The target is ribosome-binding factor A from an Armatimonadota bacterium.

Target sequence: MTRRQERVSELIRSVMSDILLREARDPRFGFLTVTEVKISADLRDATIFVSVLGEHEQAEDALRALKGATGYIRCELAKRAGLRVVPVLNFRLDPSAEHSARVLELLEKIRREEQTESATSGSGSESSETAE

Starting nanobody, numbered sequentially along the chain: QVQLQESGGGLVQAGGSLRLSCTYSGQGVFILRLGWFRQAPGKERETVATITVLGGITQYADAVKGRFTISRDNAKDTVYLEMNSLKPEDTAVYYCASLAEYYDGYLYFNWGQGTQVTVSS

This is the structural model for those sequences.
């Protein structure tokens, strides 16, 4: 990815996290976090990967709530980024973040990066769990 | 990082009660949500009950409504699951989980080790 793609991806992830923080009292979102944002080379399409704790039906309900908020999210992106064209947002479930071994690896990577740098991006959840 | 420790699991007869506890700790994090999840052998992990830290808003799975109560004691940094009228179908490993904002501004999940609840008929 180019530096411009990385910057826009990080901005989208930041905006999403702020929205989830503001909606902390809204039960529709549940236990939901953004694990990754991929943006196209022309910056017109963004895929937002989310992880949702719970059974599949609850994950689908959370995804539906996000899709219903797309207009709001794009408006916030326009305000913060000053983008002439706000990318189309595509939300996808990220099943890899539910596997404990992979989550533990991501958490260890974040911890090492914290010890060597002031701030860095990270994702995933932790704990010892069986695969589903 | 958020650290979570469950206790209070065990063997109980159908119709009985148990109280699960989960102590949570973390430096430099802001916990948004706490919850109890469960996983029976061969089944996917499912939500049992959740509580928001701001406002104390609770949610329950349909299967446990009216029987289970989630609550939080801020002074003890502890979240509870009061389980009444237990059924064999409630047999599972119960996990405490958090959703928290870390120092990088992003949201992460954390899990406890789990505590076994077994309800005999």
């Amino acid at each position: 990815m180019t530096r411009r793609q990385e910057r826009v991806s990080e901005l989208i992830r930041s905006v999403m996290s702020d929205i989830l923080l503001r909606e902390a009292r809204d039960p529709r979102f549940g236990f939901l976090t953004v694990t990754e944002v991929k943006i196209s080379a022309d910056l017109r399409d963004a895929t937002i990967f989310v992880s949702v704790l719970g059974e599949h039906e609850q994950a689908e309900d959370a995804l539906r709530a996000l899709k219903g908020a797309t207009g709001y999210i794009r408006c916030e992106l326009a305000k913060r980024a000053g983008l002439r064209v706000v990318p189309v947002l595509n939300f996808r479930l990220d099943p890899s973040a539910e596997h404990s071994a992979r989550v533990l690896e991501l958490l260890e990577k974040i911890r090492r990066e914290e010890q060597t740098e002031s701030a860095t991006s990270g994702s995933g959840s932790e704990s010892s769990e069986t695969a589903e | 990082q958020v650290q979570l420790q469950e206790s209070g699991g065990g063997l109980v007869q159908a119709g009985g009660s148990l109280r699960l506890s989960c102590t949570y700790s973390g430096q430099g994090v802001f916990i948004l949500r706490l919850g109890w999840f469960r996983q029976a052998p061969g089944k996917e992990r499912e939500t049992v009950a959740t509580i928001t830290v701001l406002g104390g808003i609770t949610q329950y799975a349909d299967a446990v409504k009216g029987r289970f109560t989630i609550s939080r004691d801020n002074a003890k940094d502890t979240v509870y699951l009061e389980m009444n009228s237990l059924k064999p179908e409630d047999t599972a490993v119960y996990y405490c989980a958090s959703l928290a904002e870390y120092y990088d501004g992003y949201l992460y999940f954390n899990w406890g080790q789990g505590t076994q609840v077994t309800v005999s008929s």

Every structure and binding outcome here is computed, and none is measured.

The first step edits the starting nanobody, our initial template, changing threonine 52 to phenylalanine and phenylalanine 109 to histidine. Binding is predicted to be far looser. In the template, Thr52 of CDR2 only grazes target Ala24 and Arg25, while Phe109 of CDR3 lies against target Phe31, Leu32, Thr33, Ser51 and Leu53. The variant has no reliable pose to show which edit matters, and neither is kept.

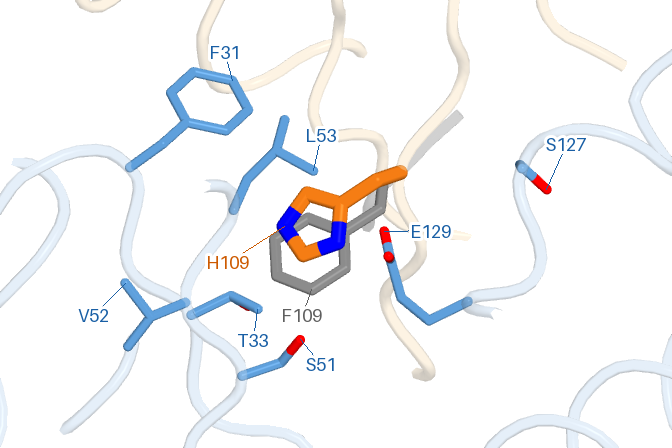
Phenylalanine 109 to histidine, with the old side chain gray, the new one orange, and target residues including Phe31, Thr33 and Leu53 blue. In every panel, a dashed line is a polar contact in that particular model; the description keeps to bonds found in a majority of the models.

The next variant pairs valine 53 to serine with phenylalanine 109 to histidine, and the computed verdict is strongly destabilizing for binding. Binder Val53 has no lasting contact with the target and the variant cannot be placed with confidence, so contacts do not explain the serine's part. The template stands.

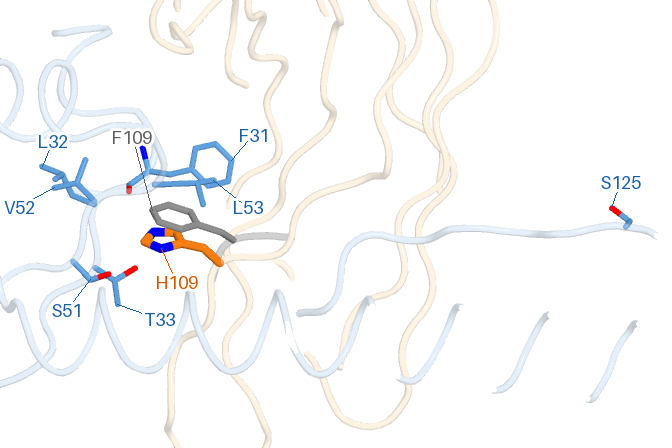
Phenylalanine 109 to histidine, beside target Phe31, Leu32, Thr33, Ser51 and Leu53.

It would seem that glutamate 101 to tyrosine, together with phenylalanine 109 to histidine, leaves predicted affinity higher. Tyr101 keeps the glutamate's contact with target Leu21 and adds Ser17, plausibly because a ring covers this helix better than a carboxylate. His109 occupies much the same patch as the phenylalanine and hydrogen bonds to the backbone of target Phe31. The pose shifts, and binder Leu107 also reaches target Ser17. Histidine is therefore acceptable at 109 in some combinations, and both edits enter the template.

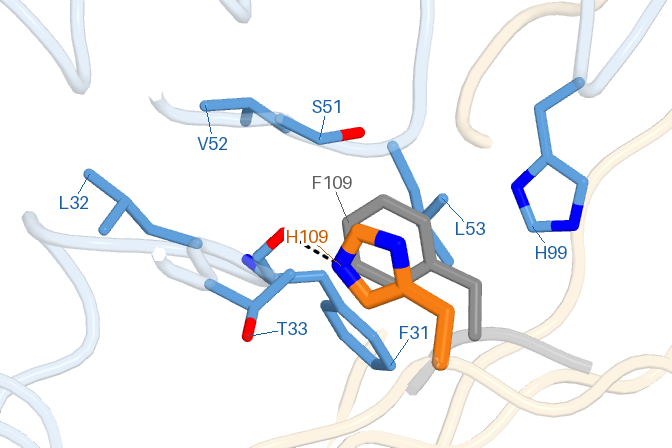
Phenylalanine 109 to histidine, among target Phe31, Thr33, Ser51, Val52 and Leu53.

Three edits are made to the binder: threonine 52 to leucine, glycine 55 to aspartate and leucine 107 to isoleucine. The modelled outcome is an improvement. Leu52 rests on target Ala24 and Arg25, where threonine only brushed Ala24, and Asp55 gives a previously idle position a salt bridge to that arginine. Ile107 stays against target Ser17 and Leu20 and gives up packing on Thr33, but keeps the backbone hydrogen bond there and adds one to Ser17.

Elsewhere, binder Ala97 meets target Phe31 and binder His109 hydrogen bonds to target Ser51, while some links to target Glu23, Ala24 and Gln58 lapse. Charge pairing and fuller packing may both contribute, and all three edits carry forward.

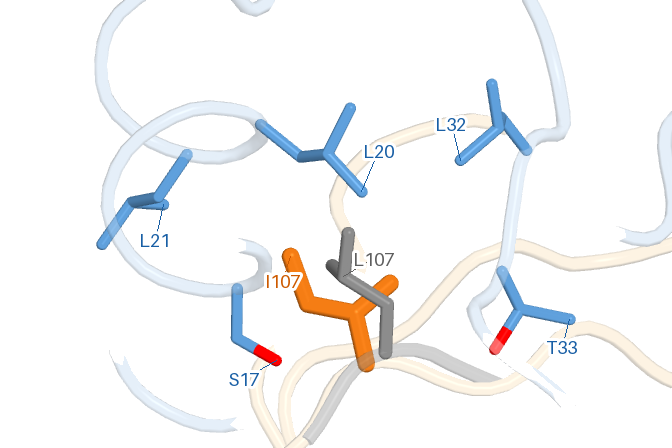
Leucine 107 to isoleucine, with target Ser17, Leu20, Leu21 and Thr33.

For this binder, tyrosine 106 to arginine with isoleucine 107 to proline is predicted to hinder binding severely. Tyr106 lies on target Arg13 and Ser14, so arginine would bring like charges together. Proline lacks an amide hydrogen and could disrupt the backbone hydrogen bonds of Ile107. Both explanations are inferences, since no dependable pose emerges, and the edits are dropped.

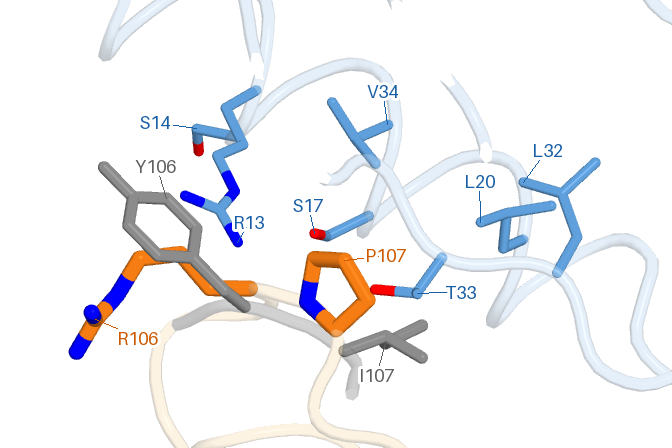
Isoleucine 107 to proline and tyrosine 106 to arginine, laid onto the template's pose near target Arg13, Ser17 and Thr33.

The variant combining leucine 52 to serine, tyrosine 106 to arginine and isoleucine 107 to proline is computed to lower affinity sharply. It repeats the previous CDR3 edits and also shortens the side chain resting on target Ala24 and Arg25. No convincing complex forms, the serine's own effect stays hidden, and the template is unchanged.

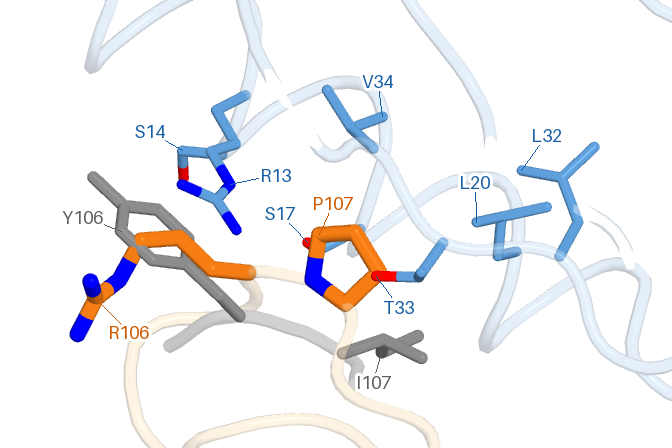
Isoleucine 107 to proline and tyrosine 106 to arginine, overlaid on the template's pose by target Arg13, Ser14 and Leu20.

Glycine 35 to tryptophan with tyrosine 108 to glutamine is flagged in prediction as far looser than the template. Gly35 just reaches target Phe31, and Tyr108 skims target Arg13 and Thr33. Light contact need not mean spare room, and tryptophan may crowd the space that Phe31 occupies. The variant's placement is uncertain, and it is set aside.

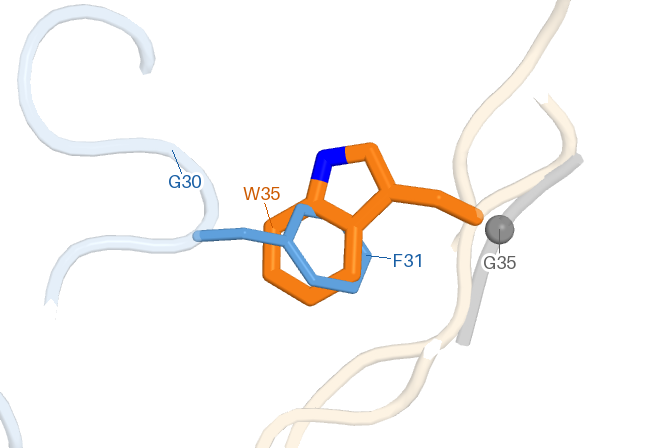
Glycine 35 to tryptophan, laid onto the template's pose beside target Gly30 and Phe31.

The next step changes arginine 33 to phenylalanine, aspartate 55 to tyrosine and leucine 99 to phenylalanine, and the predicted verdict is a much less stable complex. Arg33 hydrogen bonds to the backbone of target Ala24 and Gly30, which a phenyl ring cannot do. Tyrosine cannot keep the salt bridge to target Arg25, and Phe99 adds bulk where leucine already meets target Phe31. With no trustworthy pose to separate these possible causes, all three edits are discarded.

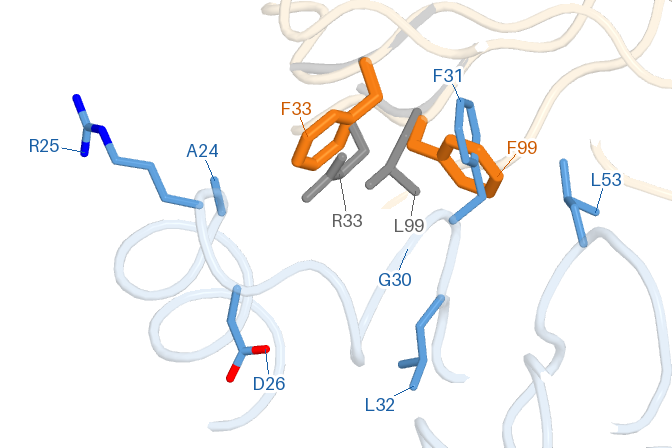
Arginine 33 to phenylalanine and leucine 99 to phenylalanine, on the template's pose with target Ala24, Gly30 and Phe31.

Leucine 52 to aspartate, tyrosine 108 to serine and histidine 109 to leucine appear to leave expected affinity far lower. His109 contacts target Thr33, Ser51 and Leu53 and hydrogen bonds to Ser51, a bond that leucine's side chain cannot supply. The other edits shrink Leu52, which covers target Ala24 and Arg25, and the lightly engaged Tyr108. The pose is unresolved, and the template stays.

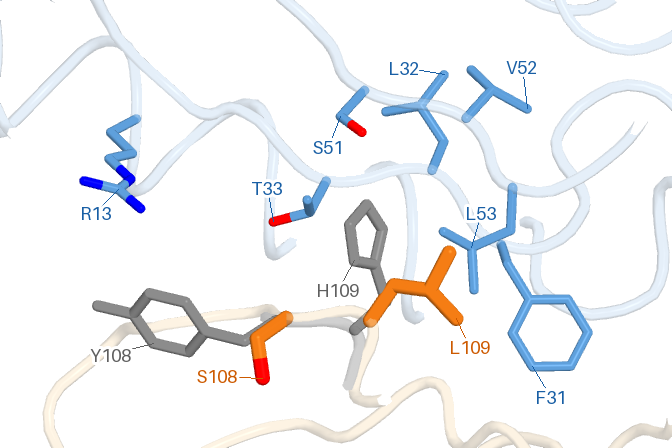
Histidine 109 to leucine and tyrosine 108 to serine, on the template's pose with target Arg13, Thr33, Ser51 and Leu53.

The binder next takes isoleucine 107 to threonine and tyrosine 108 to aspartate, and the outcome is a decline in modelled binding. In a shifted pose, Thr107 touches target Thr33 and hydrogen bonds to the backbone of Val34, but loses the isoleucine's hold on Ser17 and Leu20. Asp108 only grazes target Thr33. Binder Leu32 and Tyr101 gain contacts with target Ala24 and Ser17 respectively, while binder Tyr106 leaves target Ser14. Target Leu20 may prefer a nonpolar partner, though the aspartate could also be costly. Neither edit is retained.

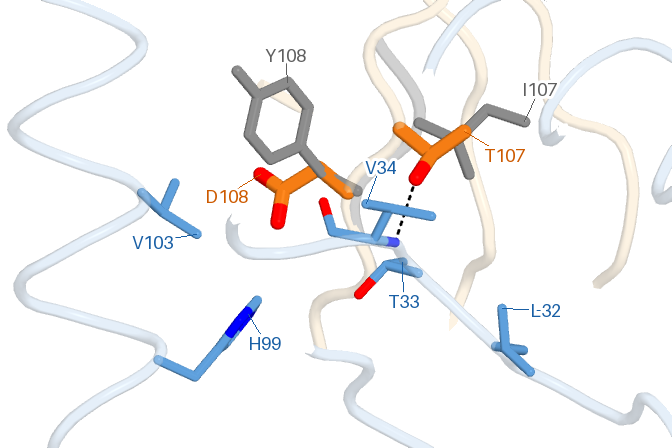
Isoleucine 107 to threonine and tyrosine 108 to aspartate, with the old binder laid onto the new pose near target Leu32, Thr33 and Val34.

In this nanobody, leucine 34 to phenylalanine with leucine 99 to lysine is expected to hinder binding greatly. Leu99 sits against target Phe31, which Leu34 scarcely reaches. Lysine would put a charge into that nonpolar contact, and a larger residue at 34 might disturb the binder's fold. No firm pose is found, and the template holds.

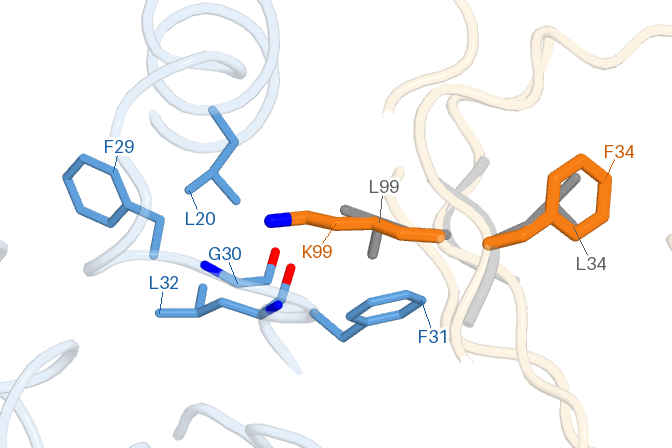
Leucine 99 to lysine and leucine 34 to phenylalanine, on the template's pose around target Gly30, Phe31 and Leu32.

A variant with glycine 35 to glutamate, leucine 52 to methionine and leucine 54 to serine is predicted to be strongly affinity-lowering. Glutamate would add bulk and charge beside target Phe31, perhaps crowding it as proposed for tryptophan. The CDR2 edits alter Leu52, which lies on target Ala24 and Arg25, and Leu54, which brushes Arg25. The variant cannot be reliably positioned and is not kept.

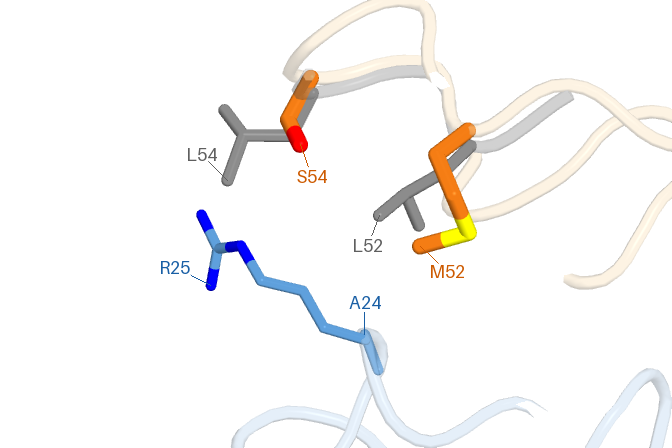
Leucine 52 to methionine and leucine 54 to serine, on the template's pose beside target Ala24 and Arg25.

Arginine 33 to lysine, serine 98 to glycine and leucine 99 to serine are together flagged as giving much looser computed binding. Lysine keeps the charge of Arg33 but may not reproduce its hydrogen bonds to the target backbone. Serine removes most of the surface that Leu99 offers target Phe31, and glycine, replacing a serine at the edge of that contact, may loosen CDR3. No clear pose tests these ideas, and the template remains.

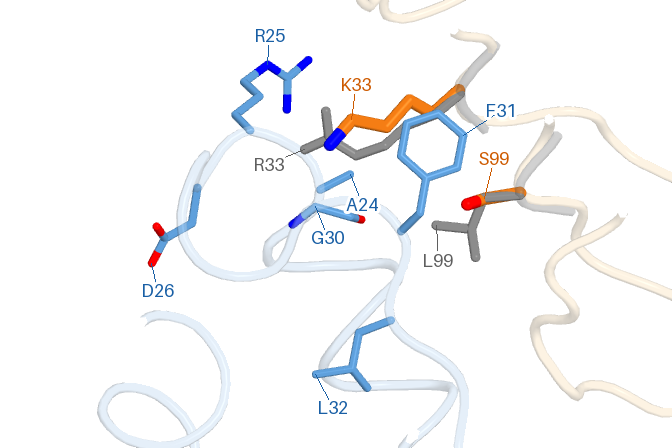
Arginine 33 to lysine and leucine 99 to serine, on the template's pose with target Ala24, Gly30 and Phe31.

For tyrosine 108 to threonine with histidine 109 to isoleucine, the modelled verdict is a large loss of binding. Like leucine, isoleucine offers neither a flat ring nor a side-chain hydrogen bond to target Ser51. Yet every variant replacing Tyr108 has also fared worse, so that residue may matter despite its faint contact with target Arg13 and Thr33. The pair yields no credible pose and is dropped.

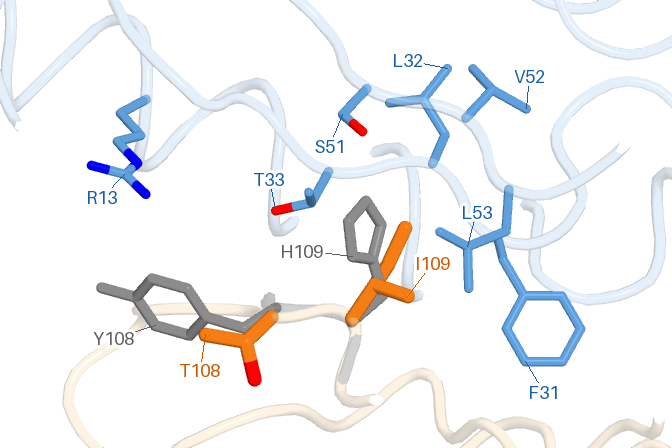
Histidine 109 to isoleucine and tyrosine 108 to threonine, on the template's pose by target Arg13, Thr33, Ser51 and Leu53.

It would seem that leucine 52 to isoleucine with isoleucine 57 to serine raises predicted affinity. Ile52 keeps target Arg25 and trades Ala24 for Pro27, while position 57 makes no consistent contact before or after. Binder Leu54 settles against target Arg25, and binder Asp55 loses its salt bridge, so that charge pair appears dispensable. Isoleucine's branching may fit this target loop better, but neither edit is tested alone. Both join the template.

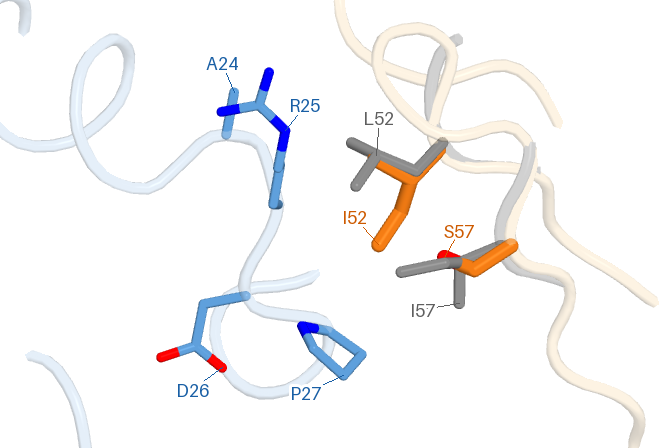
Leucine 52 to isoleucine and isoleucine 57 to serine, with the old binder laid onto the new pose near target Ala24, Arg25 and Pro27.

Two edits follow, leucine 99 to phenylalanine and tyrosine 106 to isoleucine, and the outcome is a steep decline in predicted binding. A ring at 99 may be too bulky for leucine's place against target Phe31, and isoleucine lacks the broad face that Tyr106 can offer target Arg13. The bound arrangement is uncertain, and the template is retained.

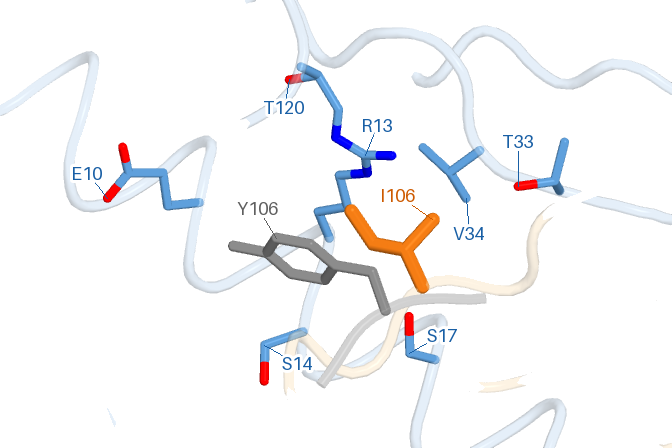
Tyrosine 106 to isoleucine, on the template's pose near target Glu10, Arg13 and Ser14.

For this binder, tyrosine 102 to alanine with tyrosine 106 to glutamine is computed to hinder binding severely. Position 102 has no stable target contact in either form, but Gln106 loses the tyrosine's contact with target Arg13. As the pose shifts, binder Asp55 leaves target Arg25, binder His109 stops packing against target Ser51, and binder Ile107 loses its backbone hydrogen bond to target Thr33. Either tyrosine may help hold CDR3 in place, and both stay.

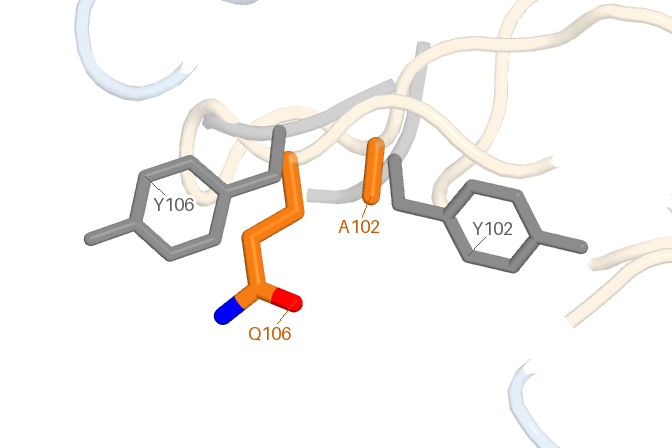
Tyrosine 106 to glutamine and tyrosine 102 to alanine, with the old binder laid onto the new pose and no target residue close enough to draw.

The best design overall carries threonine 52 to isoleucine, glycine 55 to aspartate, isoleucine 57 to serine, glutamate 101 to tyrosine, leucine 107 to isoleucine and phenylalanine 109 to histidine. It is predicted to bind far better than the starting nanobody, with a confidently modelled interface.

Final sequence: QVQLQESGGGLVQAGGSLRLSCTYSGQGVFILRLGWFRQAPGKERETVATIIVLDGSTQYADAVKGRFTISRDNAKDTVYLEMNSLKPEDTAVYYCASLAYYYDGYIYHNWGQGTQVTVSS

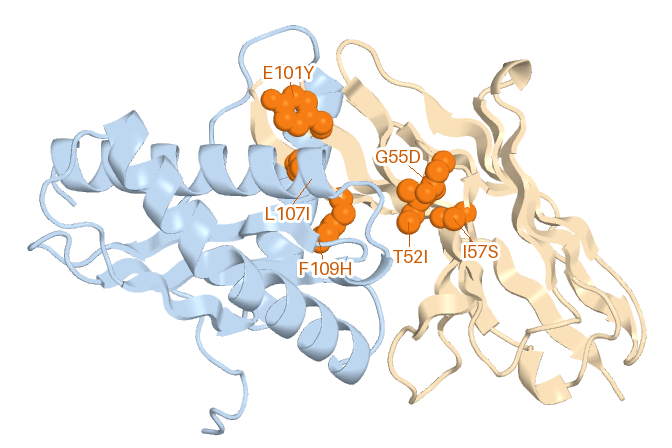
The whole final complex, with the target pale blue, the binder pale orange and side chains that differ from the start as orange spheres.

The predictions favor a binder that surrounds target Phe31 with mostly nonpolar surface, here from Phe37, Thr50, Ala97 and Leu99, while Arg33 hydrogen bonds to the backbone of target Ala24, Asp26 and Gly30. The framework contributes too, with Phe37 and Trp111 covering target Leu53 and Thr47 hydrogen bonding to target Glu55.

In CDR3, they favor tyrosines at 101 and 106 against target Leu21 and Arg13 respectively. Position 107 suits a branched nonpolar side chain against target Leu20, with its backbone free to bond to Thr33, and 109 suits a ring that can hydrogen bond to target Ser51. In CDR2, they favor branched nonpolar residues at 52 and 54 along the target loop bearing Arg25 and Pro27.

They disfavor replacing binder Arg33, Leu99, Tyr106 or Tyr108, or placing a large residue at 35, proline or threonine at 107, or an aliphatic residue at 109. Because every step combines edits, each of these preferences is an inference about a residue in the company of others.